The site on this DUF7344 domain-containing protein from the Haloarculaceae posed a problem of mixed chemistry. Its helices and loops set hydrophobic side chains among acidic ones, with arginines nearby. A nanobody had to cover the greasy patches without stranding a charge, since a charged group taken out of water needs a partner in return.

The target sequence, which may be one domain of the protein, was: MTGQETRTQPSLDAALTALADRKRRRVLVSLFGSGPESPSPPLHLHELHRVETEPQSFEIDMCHVHLPKLADEGYIQWDRDTGEIARGPRFDELRPLLDCLVENADELSGDVF

The starting nanobody was: QVQLVESGGGLVQAGGSLRLSCAASGSIYRIVSQGWYRQAPGKQRELVATIKGSGSTNYADSVKGRFTISRDNAKNTVYLQMNSLKPEDTAVYYCRHAAFTRALFGPYWGQGTQVTVSS

The predicted pose of the binder on its target:
């Protein structure tokens, strides 16, 4: 077995990569909701792009880059037919970092989310 | 949509006390921090006090020992107890909530409440 083909997902590196884009952070924090015990209703992309200056560019980036990336890692489930976005099976791996970002959002630069 | 409403301002003599309240209406998923800012005529808006979701507080040096921030999470309400008021405390006081709704994170601001401290 070669080591270069072993799939290693250090929880922190994968989570930081998922969070390294503002658009991905907005999706993830919307699914995070009011806390760890709260159910999160499915999210639709239209809920996010209504406040964007360039909604078509935002939707293209989300559909072609960001949502596939998050879904491939298991952080979200994205149904292309219904447009619904929900927490994926690995979403809970992001919670500690999302908590940190949320708790400190006022002290971070102005485009955290 | 979130709206913040301040109350409790008014005219008070130096040495007196006031308690400001700021209640949030609308759907809030999570509060990150709450705070009070003030702006005197011709001056920039300045921080007075903040309280984080963790409960950690921070105060401007000019109000330490005299003002106390507190909150009621069940009501999404933040308070500012202002004791030993001085004419220099005269300003419009604004509350701020840094909070999440379903699709947005933002600071939300109240419209302000006037506090006037006379000698």
């Amino acid at each position: 077995m070669t080591g270069q083909e072993t799939r290693t997902q250090p929880s922190l590196d994968a989570a930081l990569t998922a969070l390294a884009d503002r658009k991905r952070r907005r999706v993830l924090v919307s699914l995070f909701g009011s806390g760890p015990e709260s159910p999160s209703p499915p999210l639709h992309l239209h809920e996010l792009h209504r406040v964007e200056t360039e909604p078509q560019s935002f939707e293209i980036d989300m559909c072609h880059v960001h949502l596939p990336k998050l879904a491939d890692e298991g952080y979200i489930q994205w149904d292309r037919d219904t447009g619904e976005i929900a927490r994926g099976p690995r979403f809970d791996e992001l919670r500690p970092l999302l908590d940190c970002l949320v708790e400190n959002a006022d002290e971070l630069s102005g485009d955290v989310f | 949509q979130v709206q913040l409403v301040e109350s409790g301002g008014g005219l008070v003599q130096a040495g007196g006390s006031l308690r400001l309240s700021c209640a949030a209406s609308g759907s809030i998923y999570r509060i990150v921090s709450q705070g009070w800012y003030r702006q005197a005529p011709g001056k920039q808006r300045e921080l007075v006090a903040t309280i984080k979701g963790s409960g950690s507080t921070n105060y401007a040096d000019s109000v330490k020992g005299r003002f106390t921030i507190s909150r009621d999470n069940a009501k999404n309400t933040v308070y500012l107890q202002m004791n030993s008021l001085k004419p220099e405390d005269t300003a419009v006081y604004y509350c701020r909530h840094a909070a999440f709704t379903r699709a947005l994170f933002g600071p939300y601001w109240g419209q302000g409440t006037q506090v006037t401290v006379s000698s």

All structures and effects described here were predicted, and none rests on a binding measurement. Residues are numbered sequentially along each chain, not by an antibody scheme. Each round made changes to the template, meaning the best design up to that point, and was judged against it.

## Round 1: Y29D

Y29D, in CDR1, was predicted to be harmless, though no improvement. The tyrosine had rested against G33 in a target loop, whereas the shorter aspartate only grazed the target's S34. Elsewhere, the binder's R30 and A103 picked up packing on target S34 and L48 respectively, while its V32 and R102 lost packing on target E103 and P41. The ring seemed dispensable, but the starting design remained the template.

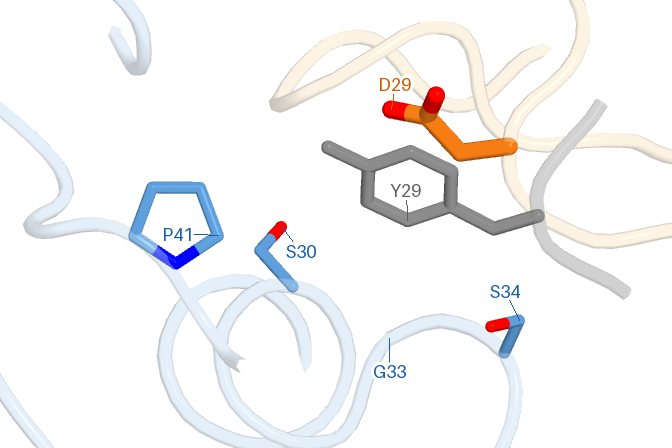
Y29D near target S30, G33, S34 and P41, with the old side chain in gray, the new one in orange and the target's residues in blue. These views use one predicted model apiece and draw its polar contacts as dashes; some don't hold up in repeat predictions, and the text doesn't count them.

## Round 2: V32L

With V32L, also in CDR1, the nanobody was expected to be a weaker binder. The valine had packed against V102 and E103 on a target helix, and the leucine variant could not be placed on the target reliably. Leucine is just as hydrophobic but reaches farther, so the spot may have had room only for a compact side chain.

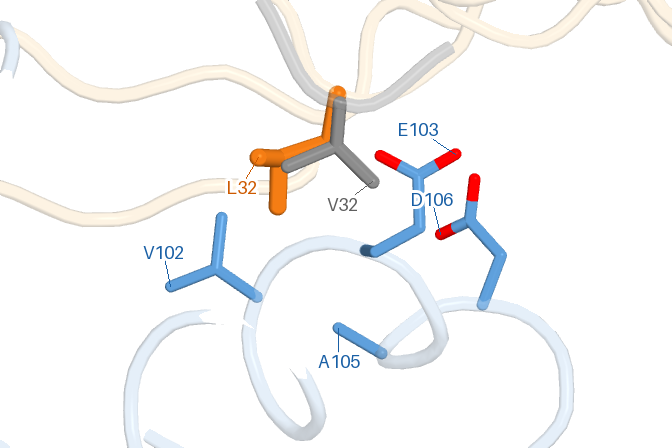
V32L beside target V102, E103, A105 and D106.

## Round 3: S33R

The CDR1 change S33R made no appreciable difference to predicted binding. The serine had hydrogen-bonded to the target's D106. Arginine packed on that residue and formed salt bridges with both it and target E107, and the binder's F105 also came to lie against the aspartate. The binder's R96 and K52 already paired with those acids in the template, which may be why another positive charge added so little. The serine stayed.

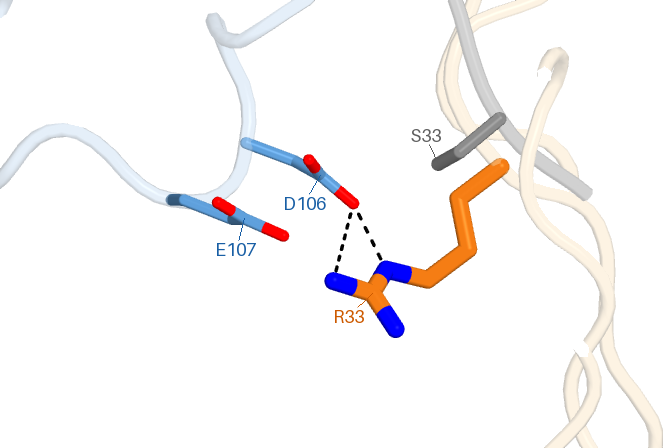
S33R with target D106 and E107.

## Round 4: R30K and S33Y

Together, the CDR1 changes R30K and S33Y were predicted to be harmful. The binder's R30 had formed a salt bridge with target D99 and packed on target V102, while its S33 had hydrogen-bonded to target D106. No dependable pose emerged for the variant. Lysine keeps the charge but lacks arginine's broad, flat hydrogen-bonding group, and tyrosine adds rigid bulk. Either could have been responsible.

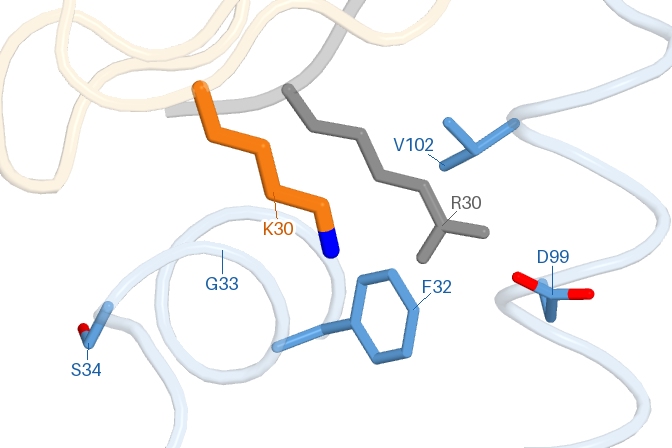
R30K among target F32, G33, S34, D99 and V102.

## Round 5: R102Q

R102Q, in CDR3, gave what was expected to be a weaker binder. This arginine had hydrogen-bonded through its own backbone to target S30 and had also bonded to the backbone of target P41 and P42. It packed on the target's P41 and L43 and made a salt bridge with E47 as well. The glutamine variant had no well-defined pose. A shorter, neutral side chain plausibly could not reproduce that combination of reach, hydrogen bonding and charge.

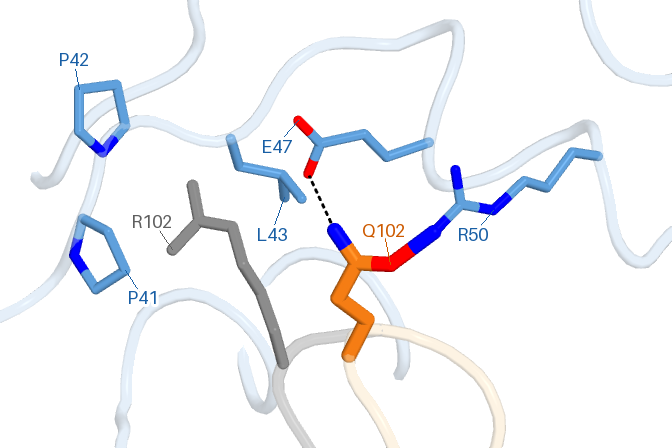
R102Q near target P41, P42, L43, E47 and R50.

## Round 6: R96V

At the base of CDR3, R96V was predicted to be harmful. The arginine had made a salt bridge with the target's D106, and with valine the model no longer settled on a convincing complex. A short hydrocarbon offers nothing to a carboxylate, so the change probably left the target's aspartate partly covered and poorly compensated.

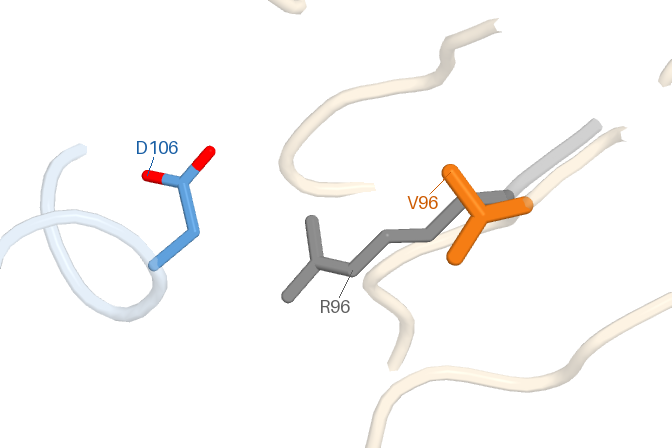
R96V and target D106.

## Round 7: R102L and F105L

The variant carrying R102L and F105L, both in CDR3, was expected to bind more weakly. Leucine could not supply the arginine's side-chain bonds to the target loop or its salt bridge to target E47. The second change removed a ring that had packed on the target's A105 and F113. With the pose uncertain and both residues replaced at once, the loss could not be apportioned.

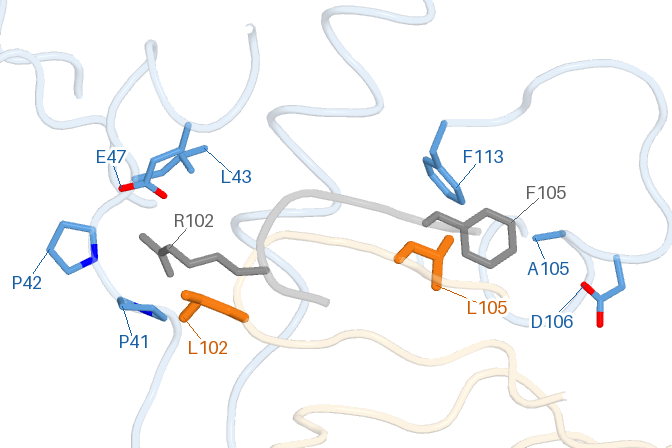
R102L and F105L with target P41, P42, L43, E47, A105, D106 and F113.

## Round 8: S54A

S54A, in CDR2, was predicted to be harmless and brought no gain. Neither serine nor alanine kept up a contact with the target, so the hydroxyl apparently had no job at the interface. The template was left as it was.

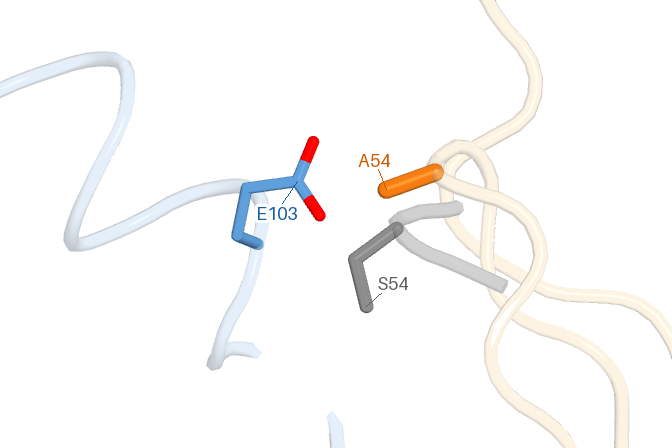
S54A, shown with target E103.

## Round 9: R102Y and A103Q

The CDR3 pair R102Y and A103Q came out roughly neutral for predicted binding, although the result was doubtful because the variant had no trustworthy pose. The arginine had engaged the target loop around P41, and the alanine had only brushed target R26, S30, E47 and L48. Those contacts did not explain why losing the arginine cost so little here. This was thin evidence that tyrosine could stand in for it, and neither change was kept.

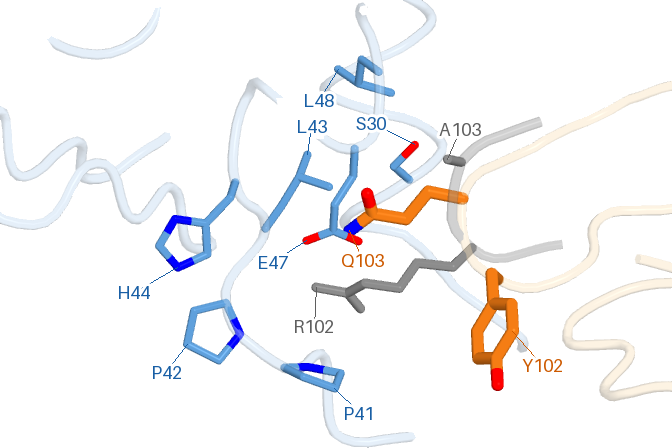
A103Q and R102Y, with the variant laid onto the earlier design's pose, near target S30, P41, P42, L43, H44, E47 and L48.

## Round 10: L104F

With L104F in CDR3, the design was expected to be a much stronger binder. The leucine had packed on target V51, whereas the phenylalanine lay against target R26, L48 and R50. An aromatic ring suits such surroundings, since it can cover a leucine and also lie along arginine side chains, whose positive charge is attracted to its face. The binder's F100 gained packing on target A105, and its F105 on target D106, suggesting that the whole loop had seated better. This variant became the template.

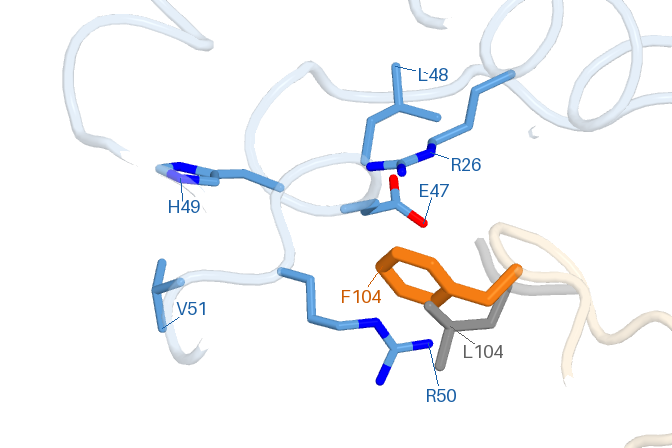
L104F among target R26, E47, L48, H49, R50 and V51.

## Round 11: F104I

F104I, at the same CDR3 position, was predicted to be very harmful. The ring's packing on target R26, L48 and R50 gave way to a complex that could not be modelled with confidence. Isoleucine is hydrophobic but branched and not aromatic. Taken with the earlier leucine, it suggested that this patch rewarded a flat ring more than greasiness alone.

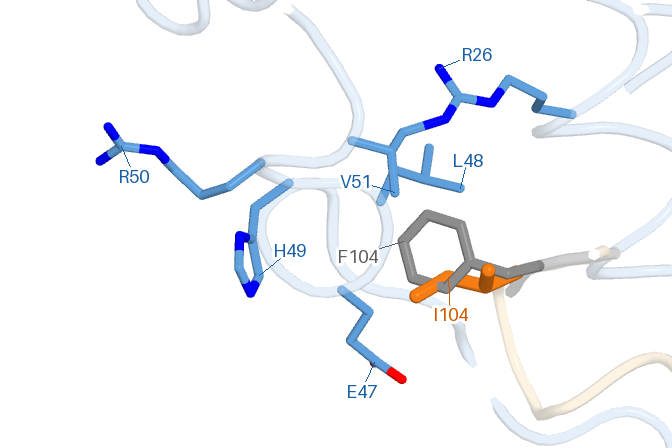
F104I with target R26, E47, L48, H49, R50 and V51.

## Round 12: S33A

Back in CDR1, S33A left predicted binding essentially unchanged. The serine's hydrogen bond to target D106 was replaced by simple packing of alanine on the same residue. Since arginine had also been tolerated here, that hydrogen bond seemed to contribute little. The template kept its serine.

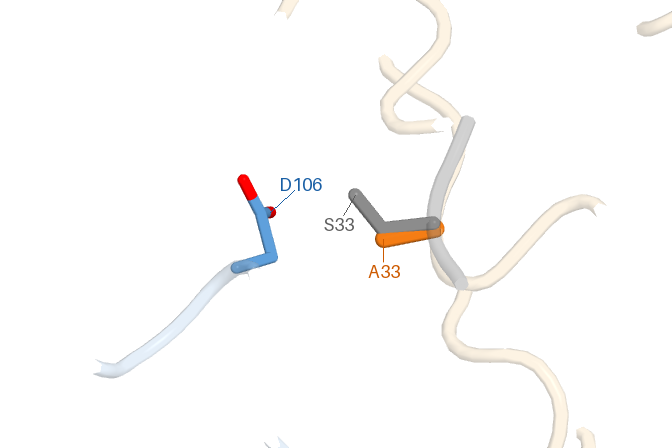
S33A beside target D106.

## Round 13: R102A and F105N

Combining R102A and F105N in CDR3 was expected to make a far weaker binder. In this template the arginine no longer bridged to target E47, but it still hydrogen-bonded to target S30 and P41 and packed on P41 and L43. The phenylalanine lay on target A105, D106 and F113. Alanine removed most of one side chain and asparagine made the other small and polar, and no credible pose remained. Either loss, or both, could have accounted for the drop.

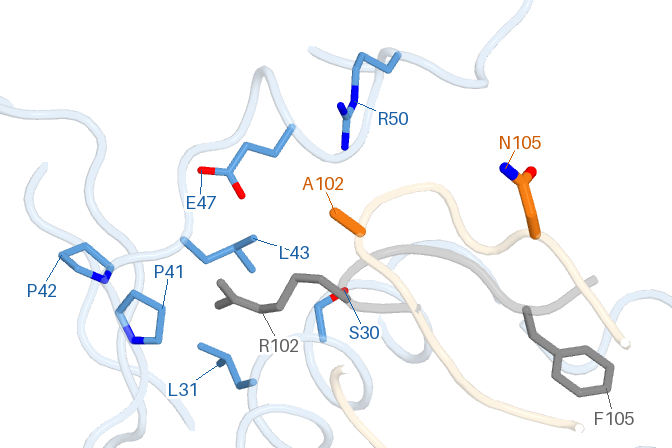
R102A and F105N, with target S30, L31, P41, P42, L43, E47 and R50.

## Round 14: F104Y

The CDR3 change F104Y was predicted to be harmful. Where phenylalanine had packed on target R26, L48 and R50, tyrosine held no lasting contact with the target. The two differ only by a hydroxyl, which may have lacked room or a hydrogen-bonding partner and so displaced the ring. Being aromatic was apparently not sufficient.

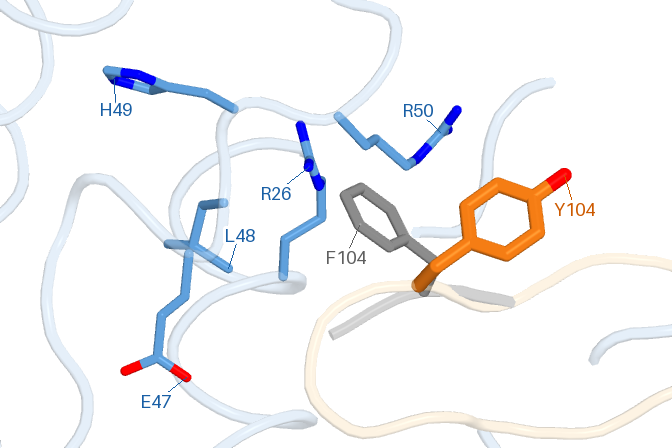
F104Y near target R26, E47, L48, H49 and R50.

## Round 15: F105L

On its own, F105L in CDR3 yielded what was expected to be a much weaker binder. The phenylalanine had covered target A105, D106 and F113, and the leucine variant found no reliable placement. Unlike the earlier paired changes, this one isolated the position. Leucine probably lacked the breadth to span the helix surface and reach the target's aromatic ring.

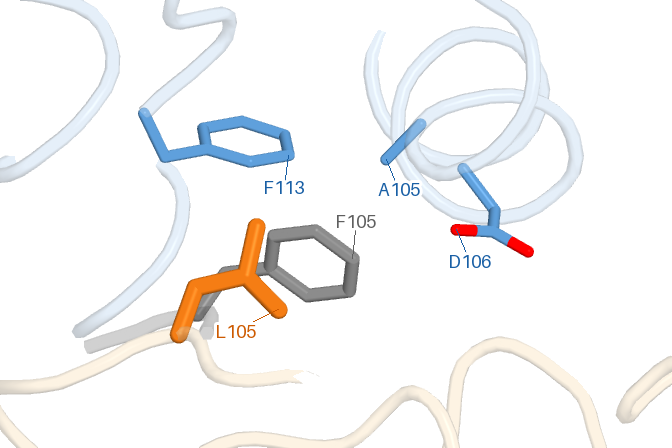
F105L with target A105, D106 and F113.

## Round 16: G53S and G106D

G53S in CDR2 and G106D in CDR3 were together predicted to be very helpful. Neither glycine had made a sustained contact with the target. The new serine just grazed target E103, while the binder's new D106 formed a salt bridge with target R50, an arginine that the binder's F104 also packed on. That charge pair was the more obvious explanation, but replacing either glycine could also have stiffened a loop, and neither change was tested alone. Both were carried forward.

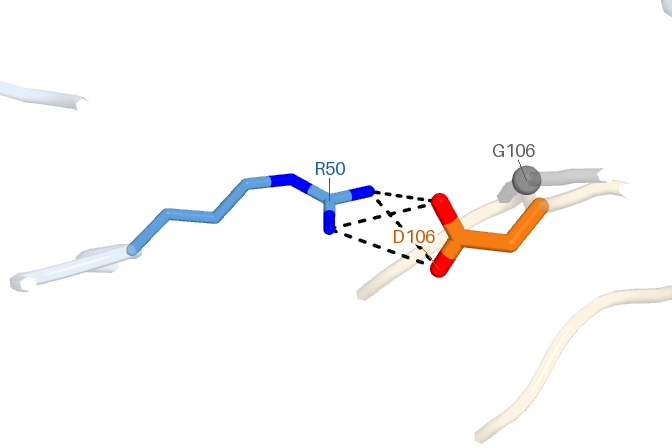
G106D with target R50.

## What the target wanted

The best design overall carried G53S, L104F and G106D. It was expected to be a far stronger binder than the starting nanobody, although its modelled interface was only moderately confident.

Its sequence was: QVQLVESGGGLVQAGGSLRLSCAASGSIYRIVSQGWYRQAPGKQRELVATIKSSGSTNYADSVKGRFTISRDNAKNTVYLQMNSLKPEDTAVYYCRHAAFTRAFFDPYWGQGTQVTVSS

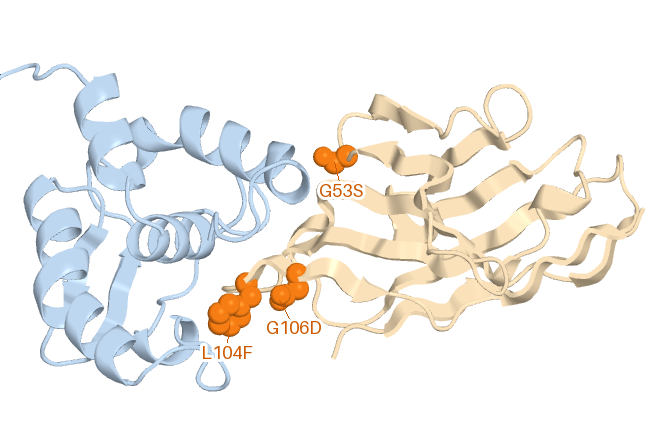
The whole final complex, with the target in pale blue, the binder in pale orange and the side chains that differ from the start as orange spheres.

The predictions favored an interface built largely on CDR3. The clearest preferences were for phenylalanine at binder position 104, against target R26, L48 and R50, and at 105, against the helix at target A105 and D106. The binder's F100 added packing on target V29, V102, A105 and F113, though it was never varied. Arginine at binder position 102 was the best-supported choice for the target loop around P41.

Around those residues, the models favored matched charges. The binder's R96 paired with target D106, its R30 with target D99 and E103, and its K52 with target E107, though only R96 was tested alone. An aspartate at binder position 106 faced target R50 and was favored in company with serine at 53. Compact valine suited binder position 32, while positions 29, 33 and 54 tolerated the single changes tried without gaining from them.

The predictions argued against aliphatic replacements for the rings at binder positions 104 and 105, a hydroxyl on the ring at 104, a longer side chain at 32, and swapping the arginine at 96 for valine or the one at 102 for glutamine.